Interviewer: A lysine on one strand of the target, a tail assembly chaperone from Chloroflexota, pairs with acidic side chains of our antibody Fv.

The target is: MPKAPIELTLYDDADEPIIKLSRVTVPWGILKKAVRLSKTLTQKPEDISDEQIDELTDLVVMIFGEEKVTRDDLEKRADVNDMINVIQSIVSRGRGLVPNAPPAAGK

The starting design is: VH: QVQLQESGPGLVKPSETLSLTCTVSGFSNEYFDINWIRQPPGKGLEWIGIITYQGLRAYNSAVKSRVTISKDTSKNQFSLKLSSVTAADTAVYYCAREAPDPEAENYGFYWGQGTLVTVSS VL: DIQMTQSPSSLSASVGDRVTITCRASQSVYDELNWYQQKPGKAPKLLIYYANRLESGVPSRFSGSGSGTDFTFTISSLQPEDIATYYCQQTRIFPYTFGQGTKLEIK

The predicted pose of the binder on its target:
Amino acid sequence: MPKAPIELTLYDDADEPIIKLSRVTVPWGILKKAVRLSKTLTQKPEDISDEQIDELTDLVVMIFGEEKVTRDDLEKRADVNDMINVIQSIVSRGRGLVPNAPPAAGK
Amino acid sequence: QVQLQESGPGLVKPSETLSLTCTVSGFSNEYFDINWIRQPPGKGLEWIGIITYQGLRAYNSAVKSRVTISKDTSKNQFSLKLSSVTAADTAVYYCAREAPDPEAENYGFYWGQGTLVTVSS
Amino acid sequence: DIQMTQSPSSLSASVGDRVTITCRASQSVYDELNWYQQKPGKAPKLLIYYANRLESGVPSRFSGSGSGTDFTFTISSLQPEDIATYYCQQTRIFPYTFGQGTKLEIK
């Protein structure tokens, strides 16, 4: 079964899309961090602390790979709502990846 | 096997709109992006634009003011419209499927066979 | 826009020769570089993706190397059916851009 990719768009100073990031395979270690961040990031955007933003940024670099994107790229070129959506996509994916999750049975 | 087929009129009059359809079939993965690329006869390749799986559109600045790429959500069909054409728009037009993840197998482009569009009075 | 400069623009070689084509990007495209073969009247055919990965069904005499801005495409032993124009393409930054092409002929 193919999986929907985790995607993120980067924009230039004129808000034009310039870079498309995509990842199908999510490392297991990222899931634990994504679950923790998703609980704190369900708040209003104005309530998100600088520390949470830094942690989110680092996690997104881990998701797409340091060889594909830098912290500076994300800080300058990513939309904040898109960054949060990356985390929530991973959490949704993780429910299907947990080893003891029941398989889709007889539905 | 994934197959892409471009279709549309081969002759378009100056100042009118060039309109092409790309039909994609035989794929096992619905998560793909469609690129449009053109090649004037005897010349190099020029990227026109992309529509991603999620509906993001990006266009080459050289044609951005005249181009629209769209997707028919009820079918695996994609369209290219280029308005106000001139002889400079005469080219073979290709659609190409791009894989969603650089680390997945079949990254890169799977091209249709192309269709020649001539802009002439 | 990222300019892709291919060298040489044309090349004449004998069957059995080692052929090398280079591609230089005006800024880093990481490893997001493809090599294509195009024969007259045909669509481009992908040979190498991700700078150095051989596409399925492509003969092993074709290879690619490099990262960042400098890339090399090699045919280890030229065959008669390799007469074509070869293109590099970066897929890192919109607009995706191609080298101007290298026309390869057999002496």
């Amino acid at each position: 079964m193919p999986k929907a990719p985790i995607e993120l768009t980067l924009y230039d100073d004129a808000d034009e899309p310039i870079i498309k990031l995509s990842r199908v395979t999510v490392p297991w270690g990222i899931l634990k961090k994504a679950v923790r961040l998703s609980k704190t990031l369900t708040q209003k955007p104005e309530d998100i602390s600088d520390e949470q933003i830094d942690e989110l940024t680092d996690l997104v670099v881990m998701i797409f790979g340091e060889e594909k994107v830098t912290r500076d790229d994300l800080e300058k070129r990513a939309d904040v709502n898109d960054m949060i959506n990356v985390i929530q996509s991973i959490v949704s994916r993780g429910r299907g990846l947990v080893p003891n999750a029941p398989p889709a049975a007889g539905k | 096997q994934v197959q892409l087929q471009e279709s549309g009129p081969g002759l378009v009059k100056p100042s009118e709109t060039l309109s092409l359809t790309c039909t994609v079939s035989g794929f096992s993965n619905e998560y793909f992006d469609i690129n449009w690329i053109r090649q004037p006869p005897g010349k190099g390749l020029e990227w026109i634009g992309i529509i991603t799986y999620q509906g993001l559109r990006a266009y080459n600045s050289a044609v951005k003011s005249r181009v629209t790429i769209s997707k028919d959500t009820s079918k695996n069909q994609f369209s290219l419209k280029l308005s106000s054409v001139t002889a400079a728009d005469t080219a073979v037009y290709y659609c190409a499927r791009e894989a969603p993840d650089p680390e997945a197998e079949n990254y890169g482009f799977y091209w249709g066979q192309g269709t020649l569009v001539t802009v002439s009075s | 826009d990222i300019q892709m400069t291919q060298s040489p623009s044309s090349l004449s070689a004998s069957v059995g020769d080692r052929v090398t084509i280079t591609c230089r990007a005006s800024q880093s495209v990481y490893d997001e570089l493809n090599w294509y073969q195009q024969k007259p009247g045909k669509a481009p055919k992908l040979l190498i993706y991700y700078a150095n990965r051989l596409e399925s069904g492509v003969p092993s005499r074709f290879s690619g190397s490099g990262s960042g801005t400098d890339f090399t495409f090699t045919i280890s032993s030229l065959q008669p059916e390799d007469i074509a124009t070869y293109y590099c393409q970066q897929t890192r930054i919109f607009p995706y851009t191609f080298g101007q092409g290298t026309k390869l002929e057999i002496k």

What surrounds that lysine?

Designer: That is target K20, flanked by a proline-rich start, P2 to P5, and a loop carrying K68. Nothing here is measured; structures and binding effects alike are computed. Numbering runs sequentially along each chain. Binder residues are marked VH or VL, and unmarked ones belong to the target.

Interviewer: Does VH Y31F with VH P102Q reduce affinity?

Designer: No, predicted affinity seems steady. Phenylalanine covers target P2 through P5 as tyrosine does, suggesting the hydroxyl is dispensable. The glutamine only grazes S22 and R23. The starting sequence remains our working design.

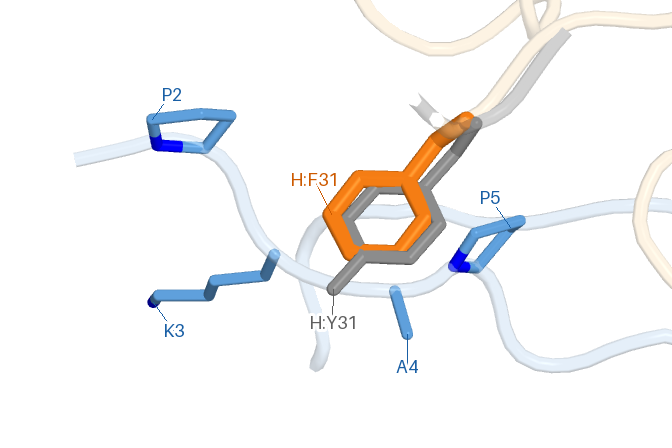
VH Y31F beside target P2 to P5, with the old side chain gray, the new one orange and target residues blue. In every panel, a dashed line is a polar contact in that particular model; the text goes by what most predictions agree on, which may be fewer bonds.

Interviewer: Will the target be bound less tightly after VH N29D and VL I93A?

Designer: No, about equally tightly in the model. VH D29 still rests on P2. The alanine gives up most of isoleucine's contact with I19, while VH Y53 settles against P5. Neither swap is kept.

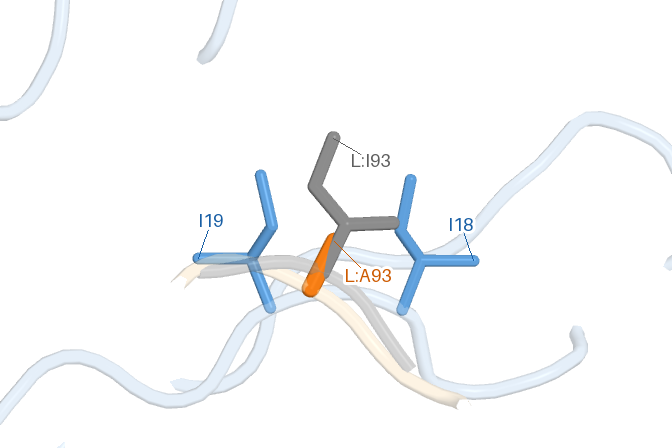
VL I93A beside target I18 and I19.

Interviewer: Tell me whether VL Y30R with VL R92P improves or spoils binding.

Designer: The pair is predicted to spoil it. VL R30 gains hydrogen bonds to the E67 and K68 backbone and a salt bridge to D73. But proline loses VL R92's packing against I19 and its hydrogen bond to the K68 backbone, which may outweigh those gains.

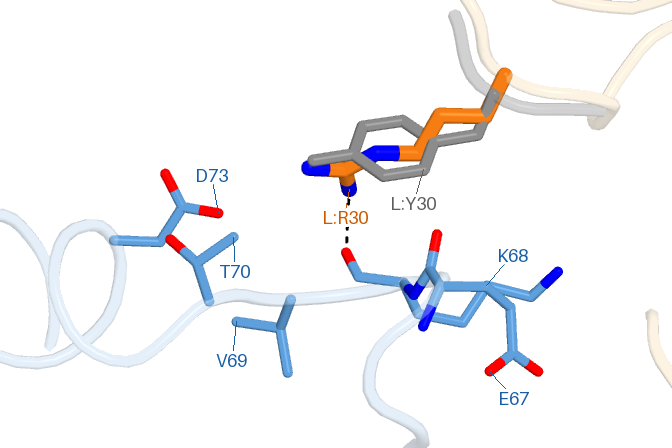
VL Y30R beside target E67, K68 and D73.

Interviewer: Do VH Y31D and VH P100T lower affinity?

Designer: Yes, computed affinity falls sharply. Threonine preserves proline's contact with P5 and the backbone hydrogen bond to S22. Aspartate merely brushes A4, where tyrosine covers P2 through P5. A small charged group probably suits that largely nonpolar stretch poorly, though neither swap is isolated.

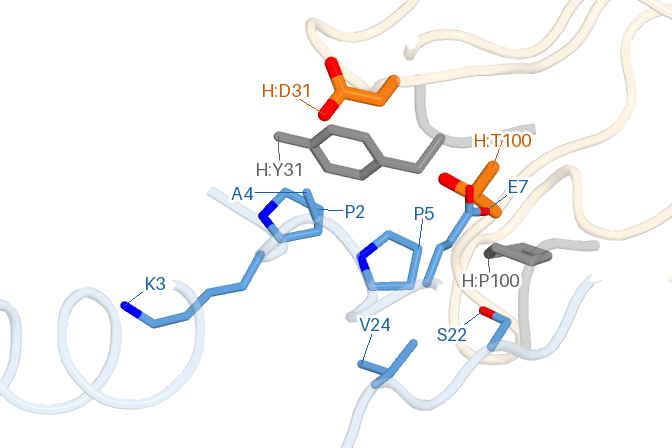
VH Y31D and VH P100T beside target P2 to P5 and S22.

Interviewer: Will binding be looser after VH Y31V and VL R92S?

Designer: Yes, far looser by prediction. The model cannot place this variant reliably, so there are no new contacts to interpret. Removing the ring over P2 to P5, the arginine reaching I19 and K68, or both could be responsible.

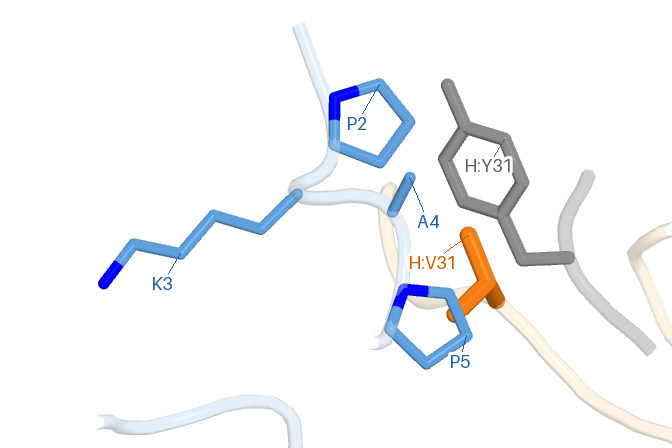
VH Y31V beside target P2 to P5.

Interviewer: Do VL F94L and VL Y96W tend to help or harm binding?

Designer: They are expected to harm it greatly. Leucine retains the backbone hydrogen bond with I18 but loses phenylalanine's contact with K20, which tryptophan, like the tyrosine it replaces, hardly reaches. Packing against K20 also shifts from VH D33 to VH I50 and VH T52. The lysine may need a ring alongside it, or the bulkier tryptophan may disturb its surroundings.

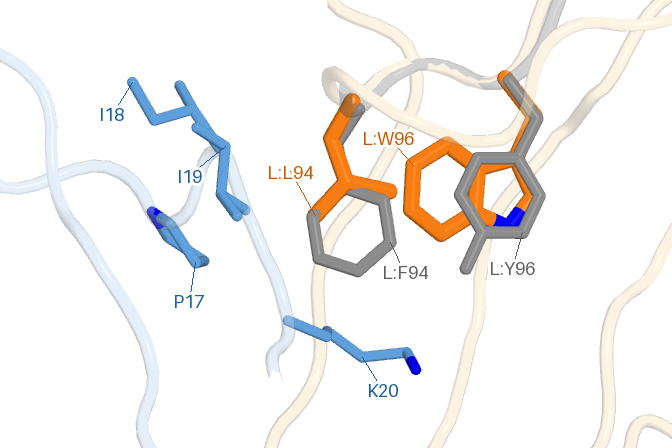
VL F94L and VL Y96W beside target P17 to K20.

Interviewer: Does VH E30P with VH Y53W reduce affinity?

Designer: No, predicted affinity increases. The tyrosine has no stable contact, whereas tryptophan lies against P5 and E7 and hydrogen-bonds to E7. Its larger ring and NH donor plausibly help, even though VH E98 loses its salt bridge to K20. The proline only skims P2 but may contribute. Both swaps enter the working design.

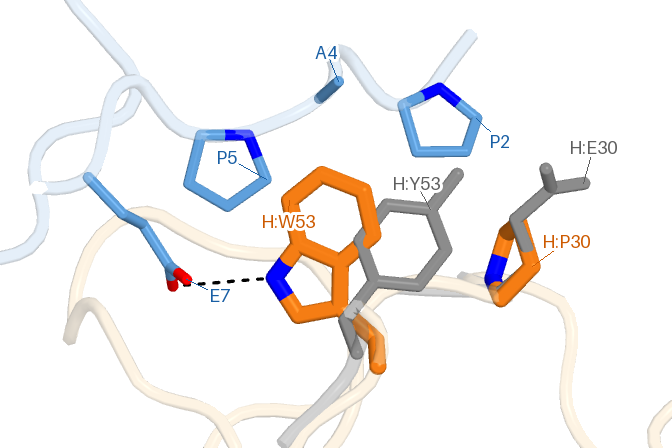
VH Y53W and VH E30P beside target P2, A4, P5 and E7.

Interviewer: Will the target be held less tightly after VH R57I and VL Y30K?

Designer: No, the modelled hold is similar. Either side chain at VH 57 scarcely meets P17. Lysine surrenders most of tyrosine's contact with E67 and K68, suggesting that this ring adds little. The working design stands.

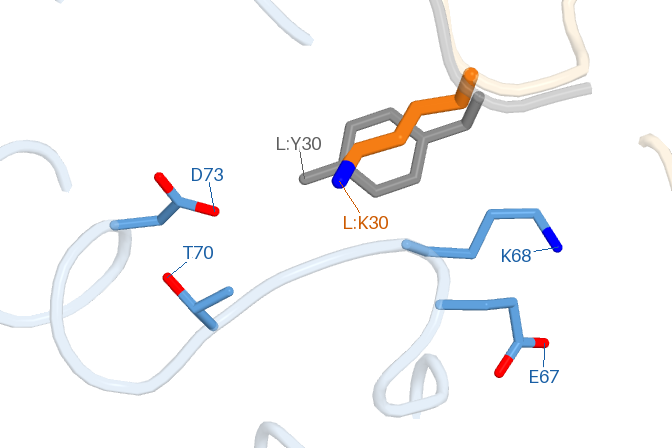
VL Y30K beside target E67, K68, T70 and D73.

Interviewer: Tell me whether VH Q54R with VL Y30V improves or spoils binding.

Designer: It improves predicted binding. Glutamine only grazes E7, while the longer, positive arginine lies against that acid and P103. Valine maintains contact with E67 and K68. Salt bridges also form from VL E32 to K68 and again from VH E98 to K20. The credit cannot be divided, and both swaps are carried forward.

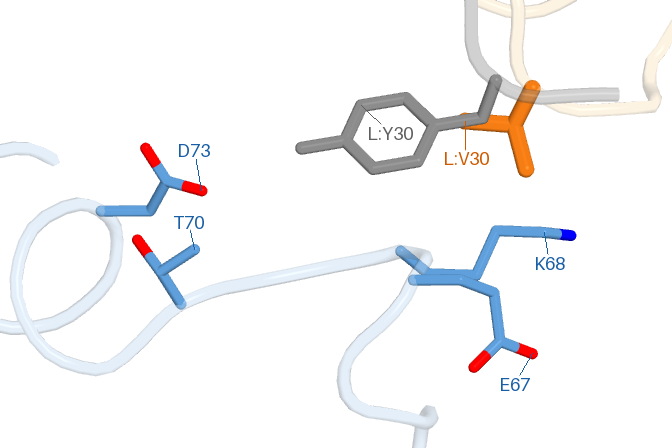
VL Y30V beside target E67, K68, T70 and D73.

Interviewer: Do VL R92Y and VL F94W reduce affinity?

Designer: Yes, computed affinity decreases. Tyrosine keeps the hydrogen bond to the K68 backbone but loses arginine's packing against I19 and K68. Tryptophan preserves phenylalanine's contacts, yet K20 loses both VH T52 and its bridge to VH E98. Either disturbance could matter, despite new contact with target P102.

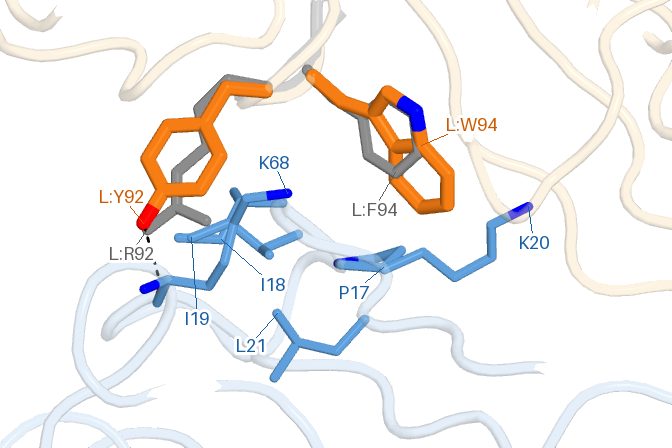
VL F94W and VL R92Y beside target P17 to L21 and K68.

Interviewer: Will binding be less tight after VH R54S and VH P100I?

Designer: No, it is predicted to be about as tight. Isoleucine takes proline's place against P5. Serine loses P103 and most contact with E7, and VH D101 loses its hydrogen bond to V24. The contacts don't explain why this costs so little. Neither swap is adopted.

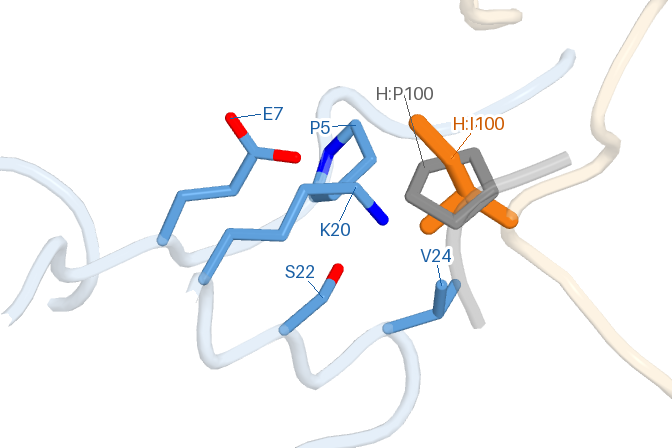
VH P100I beside target P5, S22 and V24.

Interviewer: Do VH G55D and VL E32D improve binding or spoil it?

Designer: Neither, in the model. VH 55 stays clear of the target, and the shorter acid at VL 32 still bridges to K68. The bridge from VH E98 to K20 drops out without evident penalty. The working design is unchanged.

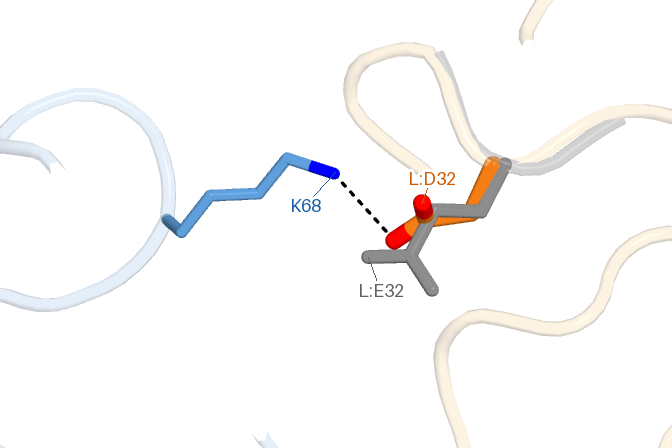
VL E32D beside target K68.

Interviewer: Does VH G55D lower affinity when paired with VL I93A?

Designer: No, expected affinity holds steady. The aspartate again finds no partner, alanine only brushes I18 and I19, and VL R92 slips off I19. Bulk at VL 93 appears optional, but this variant is not kept.

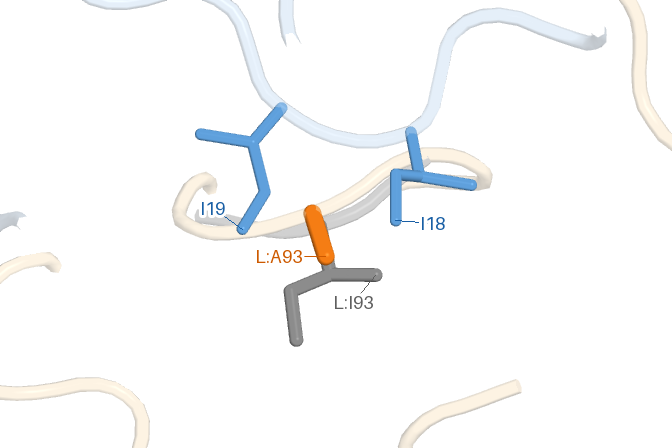
VL I93A beside target I18 and I19.

Interviewer: Will the target be bound less tightly after VH S28N and VH I50L?

Designer: No, about equally tightly by prediction. Asparagine, like serine, hardly reaches P2, and leucine loses only a glancing contact with K20. Both contacts seem marginal, and the working design stays.

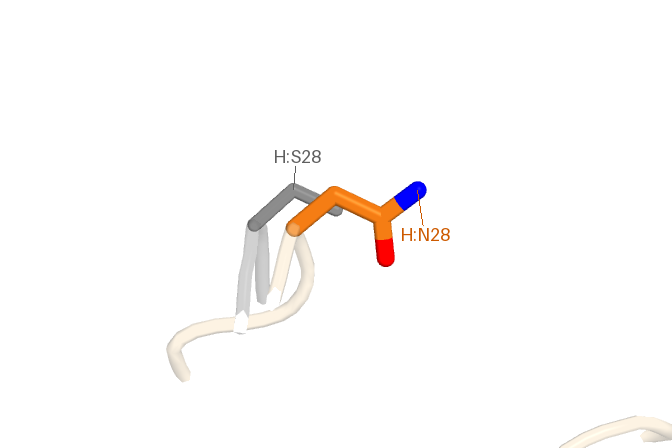
VH S28N, with no target residue near enough to be drawn.

Interviewer: Tell me whether VH E98D with VL Y50K helps or harms binding.

Designer: It seems to do neither in the model. The shorter acid no longer reaches K20, and lysine puts a positive charge near K68, which tyrosine only skims. Both changes look unfavorable, so the contacts leave this result unexplained. Neither is retained.

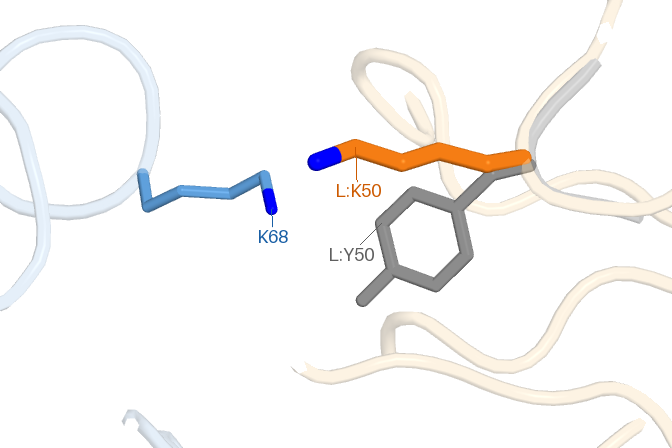
VL Y50K beside target K68.

Interviewer: Which design comes out best overall?

Designer: The one carrying VH E30P, VH Y53W, VH Q54R and VL Y30V. It is predicted to bind better than the start, with a confidently modelled interface.

Its sequence is: VH: QVQLQESGPGLVKPSETLSLTCTVSGFSNPYFDINWIRQPPGKGLEWIGIITWRGLRAYNSAVKSRVTISKDTSKNQFSLKLSSVTAADTAVYYCAREAPDPEAENYGFYWGQGTLVTVSS VL: DIQMTQSPSSLSASVGDRVTITCRASQSVVDELNWYQQKPGKAPKLLIYYANRLESGVPSRFSGSGSGTDFTFTISSLQPEDIATYYCQQTRIFPYTFGQGTKLEIK

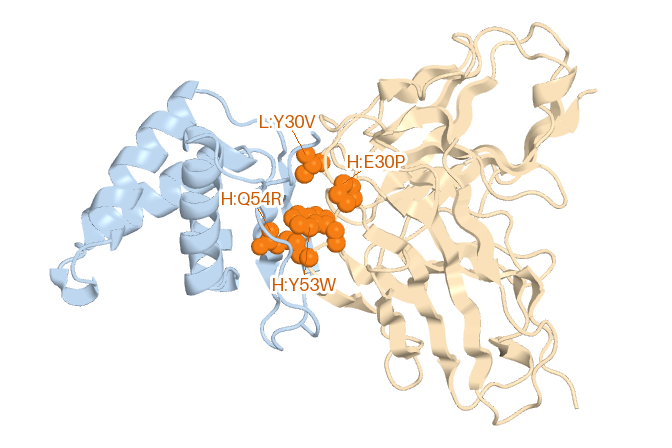
The whole final complex, with the target pale blue, the binder pale orange and side chains that differ from the start as orange spheres.

Interviewer: What does this target want from a binder?

Designer: The swaps come in pairs, so each position's role is an inference. The predictions favor aromatic rings against the target's proline-rich start: tyrosine or phenylalanine at VH 31, and tryptophan at VH 53, which also hydrogen-bonds to E7. Arginine fits at VH 54, though serine is tolerated.

Along the strand, they favor phenylalanine at VL 94, pairing its backbone with I18 and laying its ring against K20, while VH D33 and VH E98 supply opposite charge, the latter apparently dispensably. Around K68, they favor acids at VL 31 and VL 32 and arginine at VL 92, with valine sufficient at VL 30.

They argue against aspartate or valine at VH 31, proline, serine or tyrosine at VL 92, and leucine or tryptophan at VL 94. Every variant carrying one of these is predicted to bind more weakly, even when it keeps its hydrogen bonds or gains a salt bridge elsewhere.